The target is acylphosphatase from Actinomyces graevenitzii, a small enzyme that hydrolyses acyl phosphates. Its binding site consists of a glycine-containing loop, the helix that follows it, and neighbouring loop and strand residues.

Target sequence: MRGIHAYISGRVQGVGFRYSCHQEALKYQLSGSVRNLDDGRVEVWAAGDSALMARFITWLGHGPRWAHVTDVELRELSQVQTELLRRQGEFKYGN

Starting minibinder, 92 residues: GIEELIEALRRYLRDPDSPVRFTLEEDDGSEREYEFNMSEMSPDSPEFEEFREAMDRARERLRRELRSPEERRRYRRFENAYDAFLYRFINR

A model of the two together, with the target as the first chain:
Amino acid sequence: MRGIHAYISGRVQGVGFRYSCHQEALKYQLSGSVRNLDDGRVEVWAAGDSALMARFITWLGHGPRWAHVTDVELRELSQVQTELLRRQGEFKYGN
Amino acid sequence: GIEELIEALRRYLRDPDSPVRFTLEEDDGSEREYEFNMSEMSPDSPEFEEFREAMDRARERLRRELRSPEERRRYRRFENAYDAFLYRFINR
């Protein structure tokens, strides 16, 4: 069980990033959320299996076809925050 | 305008064979009419690149003019519609 909070920078808005991110998270059975920030970044919260999370983090570094990711700022969540996200039981898309 | 554009993107999600039509105000104050027949369009085509460039200009203009809750909500509605459109178009 692993939880992360990430900020994605680059050409990551207006390129289908959030919708694709949602589909990837479902593929890996992750709970959390994705949204666009006013400063041009994408914000991701995710919790789930540690091995599947590693694959998800790799995907965040690339994004969908027209994305150009320049940075992924990632922080590990506490055990309590991770459990709260897992109990949410879904990955939310949008703002 | 932007409401017309949002509806055109949403209509594509319901009916991929319908053309995406909208009119946008350019930076010089003139209006430009757009029509894109997505069913006949490759993601790699110059026509789709033109579409993406028009969406980029619309998005940038909306971002520069965010002043009210209504303007922020309209921007988010555009972003959500376009985000879903891109996914649907590439995976059809």

In the starting complex, binder helix 3 lies along target G14 to Q23, while helix 2 and the loop before it meet target R11, Q13, R65 and W66. All structures and outcomes here come from computation, not from laboratory measurement. Each design is compared with the parent sequence, the best one so far.

P43->E + D83->S underperforms the starting sequence by a wide margin in silico. Binder loop residue P43 rests on target W66, and D83 in helix 3 hydrogen-bonds to the backbone of target G16, F17 and Y19. The mutant has no reliable placement. Serine probably cannot replace a carboxylate at the start of a helix, although either mutation could be responsible.

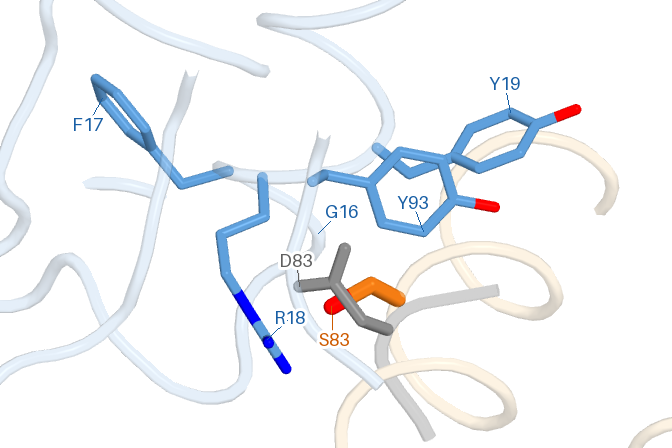
D83->S, with the old side chain in gray, the new one in orange, and target G16, F17, R18, Y19 and Y93 in blue. Only one of the repeated predictions is pictured each time, with dashes for its possible hydrogen bonds; the text counts only contacts that most of the models share.

With R59->F + R76->K, predicted affinity falls. In the parent sequence, R59 of helix 2 hydrogen-bonds to target Q13, and R76 of helix 3 lies against target N95. Phenylalanine cannot form that hydrogen bond and lysine is shorter than arginine, but the new complex is too uncertain to show which matters.

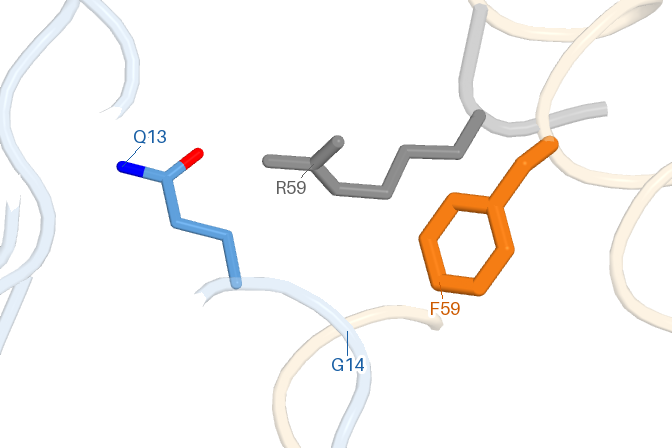
R59->F beside target Q13 and G14.

R52->V lowers predicted affinity sharply. Binder R52, in helix 2, leans on target W66 while sitting near the like charge of target R11. Valine removes that possible repulsion, yet no dependable binding mode emerges, suggesting that the long side chain is worth more than its charge costs.

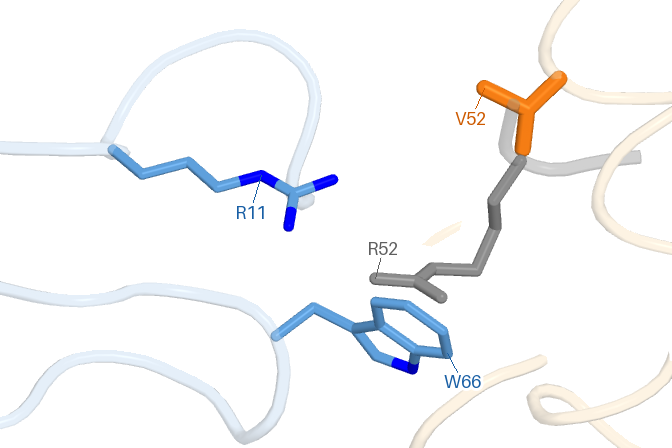
R52->V near target R11 and W66.

The design R52->L + Y82->F strongly underperforms in silico, and its position on the target is unresolved. Leucine is longer than valine but may still fail to reproduce arginine's contact with target W66. Binder Y82, which covers target G14 from helix 3, loses only its hydroxyl, an effect that cannot be separated here.

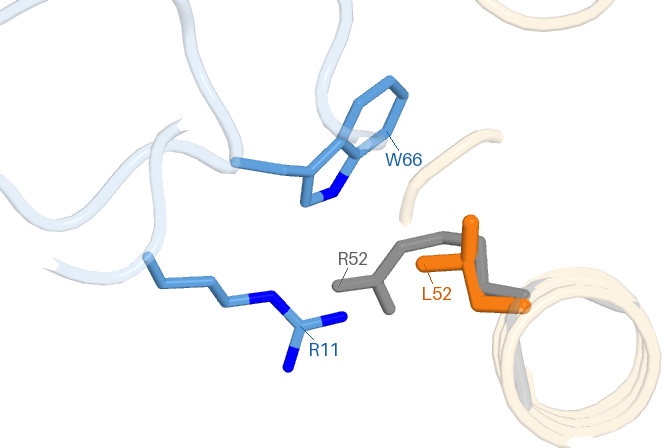
R52->L superimposed on the parent's pose, with target R11 and W66.

N37->P outperforms the parent sequence in silico and is carried forward. Neither asparagine nor proline makes a lasting target contact from this binder loop, although binder D83 gains packing against target Y19. Proline may stiffen the loop in a useful shape; the contacts alone do not explain the gain.

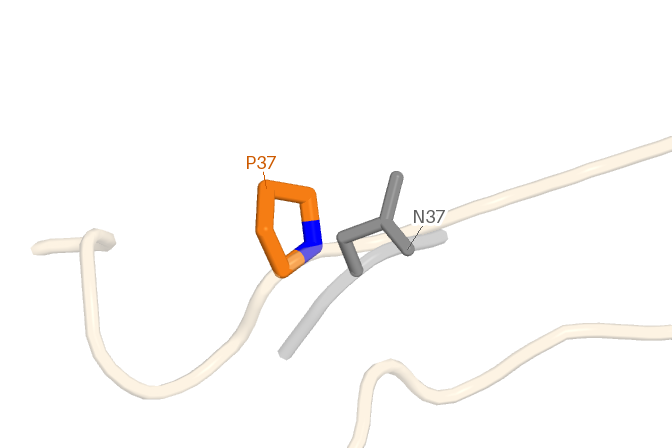
N37->P in its binder loop, with no target residue close enough to draw.

For P43->D + Y82->E, predicted affinity drops steeply. In the parent sequence, P43 sits against target R65 and W66, and Y82 against target G14. Both rings become carboxylates, and no trustworthy complex results. The cost of desolvating new charges at packing sites is a plausible cause, even with a target arginine nearby.

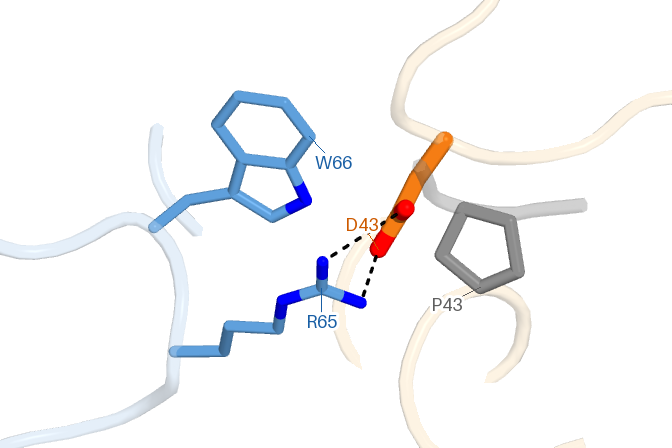
P43->D next to target R65 and W66.

R52->W + R59->Y falls far below the parent sequence in silico. The two binder arginines contact target W66 and hydrogen-bond to target Q13, respectively, whereas the aromatic design cannot be placed with confidence. Bulky rings appear to be poor substitutes for flexible, polar side chains on this face of helix 2.

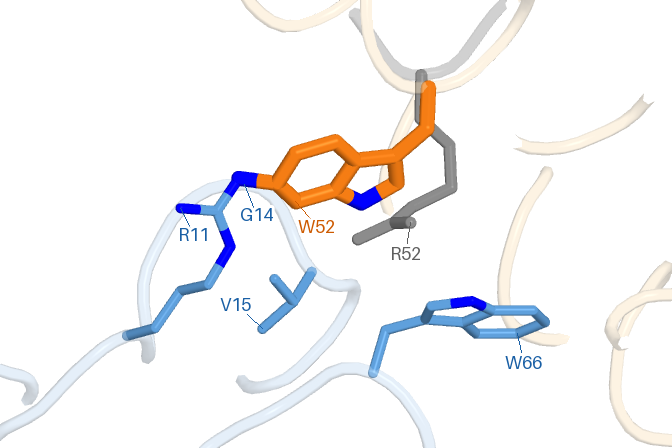
R52->W among target R11, G14, V15 and W66.

Y82->V + L86->E brings a large fall in predicted affinity. Binder L86, in helix 3, nestles against target V15, G16 and W66, next to the contact between binder Y82 and target G14. The mutant's contacts are uncertain, but glutamate probably suits this nonpolar patch badly, and valine tends to weaken helices.

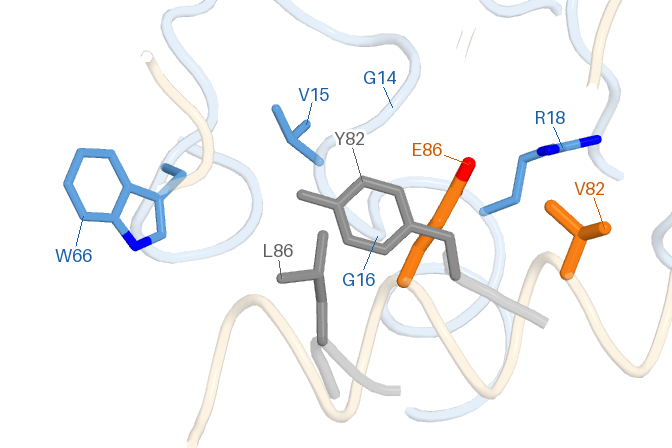
Y82->V + L86->E facing target G14, V15, G16, R18 and W66.

E79->V + N80->M underperforms severely in silico. In helix 3 of the parent sequence, E79 hydrogen-bonds to target N36, while N80 hydrogen-bonds to target R18 and touches target Y93. Nonpolar side chains cannot maintain those bonds, which may be why this design has no well-defined binding mode.

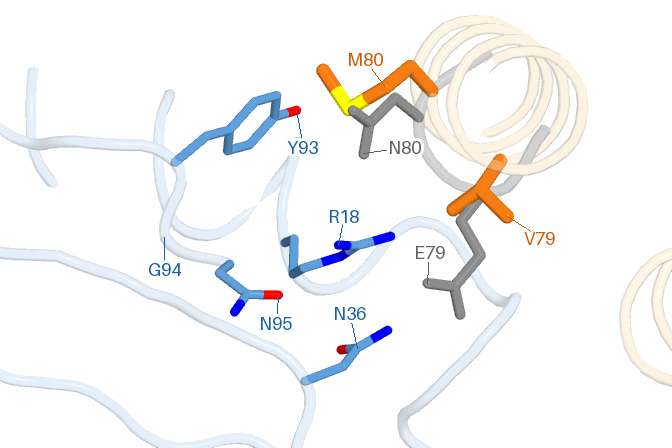
E79->V + N80->M with target R18, N36, Y93, G94 and N95.

Under R52->E + R88->Q, predicted affinity declines. The mutations replace the arginine against target W66 and a helix 3 arginine that hydrogen-bonds to target Y19. Glutamate could in principle attract target R11, but the complex is not defined well enough to support such a pairing.

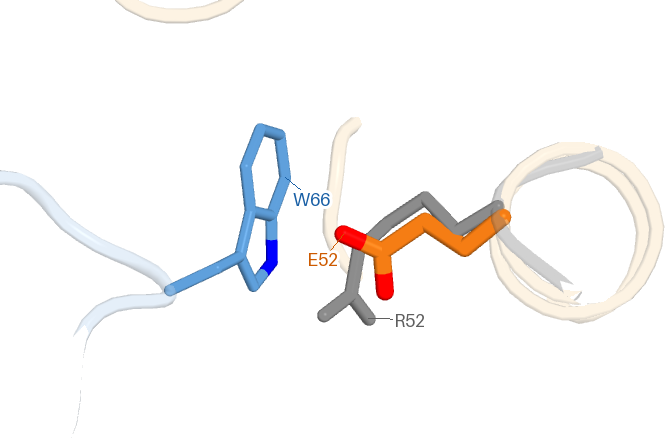
R52->E overlaid on the parent's pose, beside target W66.

F48->M + R52->I trails the parent sequence heavily in silico. Both original helix 2 residues press on target W66, and their replacements yield no credible arrangement. Together with the valine and leucine results, this suggests that hydrophobicity alone is not enough at binder position 52.

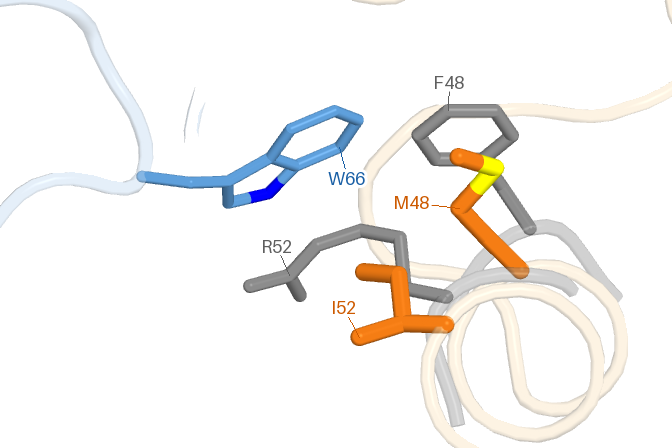
F48->M + R52->I around target W66.

With E79->D + Y87->E, the loss of predicted affinity is large. Aspartate keeps the charge of binder E79 but shortens its reach toward target N36. Glutamate removes the helix 3 ring that spans target Y19, S20 and Q23. Either loss could matter, and the new interface remains undetermined.

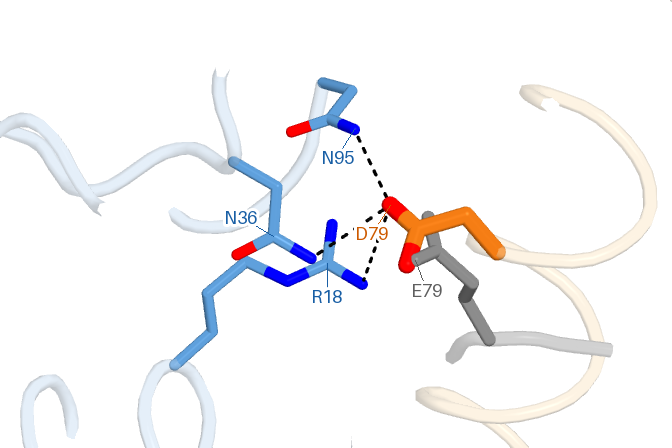
E79->D near target R18, N36 and N95.

R63->K + I90->A raises predicted affinity and becomes the parent sequence. In helix 2, binder R63 hydrogen-bonds to the backbone of target D38, whereas lysine has no persistent partner. In helix 3, binder I90 touches target R65 and W66, and alanine keeps only W66. The lost contacts do not explain the improvement; alanine may relieve crowding or stabilize the helix.

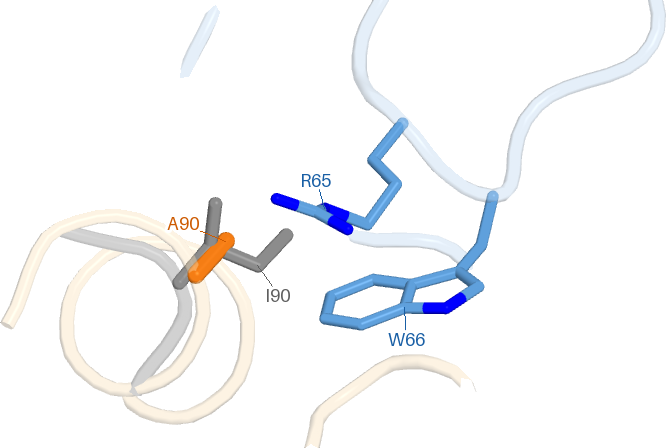
I90->A beside target R65 and W66.

The pair E79->F + F89->Q greatly underperforms in silico. In the current parent sequence, E79 forms a salt bridge with target R18 and a hydrogen bond with target N36, while F89 in helix 3 only grazes target W66. The mutant cannot be positioned reliably. Losing the carboxylate is the likelier cause, although no design changes position 79 alone.

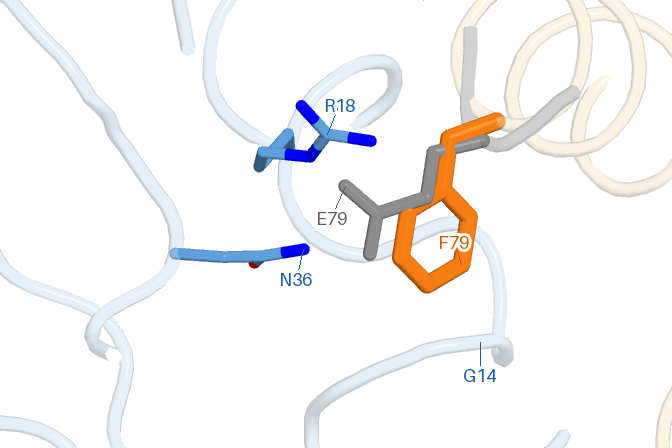
E79->F with target G14, R18 and N36.

Y82->N + A84->M outperforms the parent sequence in silico, and both mutations are kept. Binder A84, in helix 3, contacts target Y19, and methionine reaches both Y19 and Y93 of the target. Asparagine merely brushes target G14, which the tyrosine covered. A flexible nonpolar chain against aromatic rings plausibly supplies the gain, but neither mutation is tested separately.

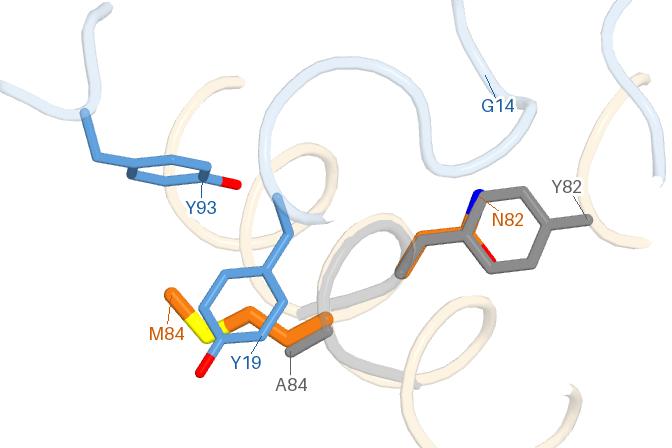
Y82->N + A84->M alongside target G14, Y19 and Y93.

After R59->Y + Y87->E, predicted affinity falls a long way. Binder Y59 lies against target G14, giving up arginine's hydrogen bond to target Q13. Binder E87 still touches target Y19 and S20 and hydrogen-bonds to S20, but loses Q23. Elsewhere, binder N82 gains a hydrogen bond to the target G14 backbone. Binder D83 gains a salt bridge with target R18, but loses its bonds to the backbone of target F17 and Y19 and its packing on Y19. The new polar contacts apparently do not make up for those lost.

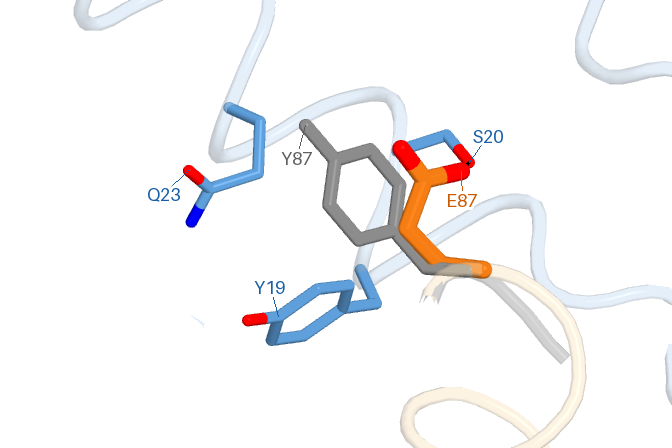
Y87->E against target Y19, S20 and Q23.

The best design overall carries N37->P + R63->K + Y82->N + A84->M + I90->A. It far outperforms the starting sequence in silico, and its interface is predicted with confidence.

Final sequence: GIEELIEALRRYLRDPDSPVRFTLEEDDGSEREYEFPMSEMSPDSPEFEEFREAMDRARERLKRELRSPEERRRYRRFENANDMFLYRFANR

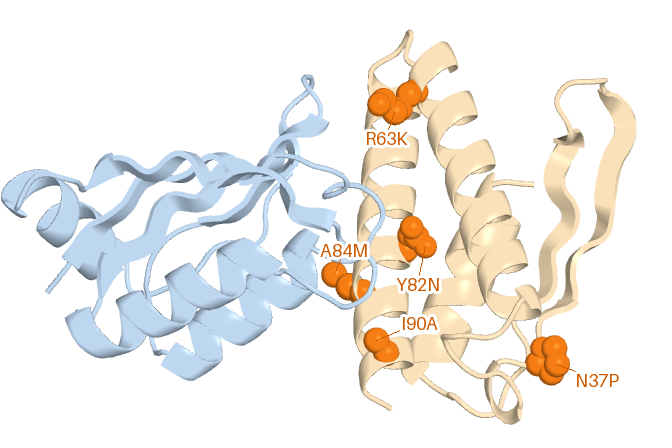
The final complex, with the target in pale blue, the binder in pale orange, and side chains that differ from the start as orange spheres.

The predictions favor a binder whose helix 3 presents an aspartate, D83, to the target backbone from G16 to Y19, with polar E79 and N80 bonding to target N36 and R18. Packing surrounds this centre: binder L86 meets target V15 and W66, M84 meets target Y19 and Y93, and aromatic Y87 meets target Y19, S20 and Q23. Target W66 is enclosed by binder P43, F48 and R52, with a small alanine sufficient at position 90. At the edges, binder D44 and D56 form salt bridges with target R65 and R11, and binder R59 hydrogen-bonds to target Q13. Proline is favored at binder position 37, away from the interface.

The clearest change to avoid is replacing binder R52, as valine alone shows. Paired mutations also argue, less directly, against new acids at binder positions 43, 82, 86 and 87, aromatic rings at 59, and replacement of E79 or D83.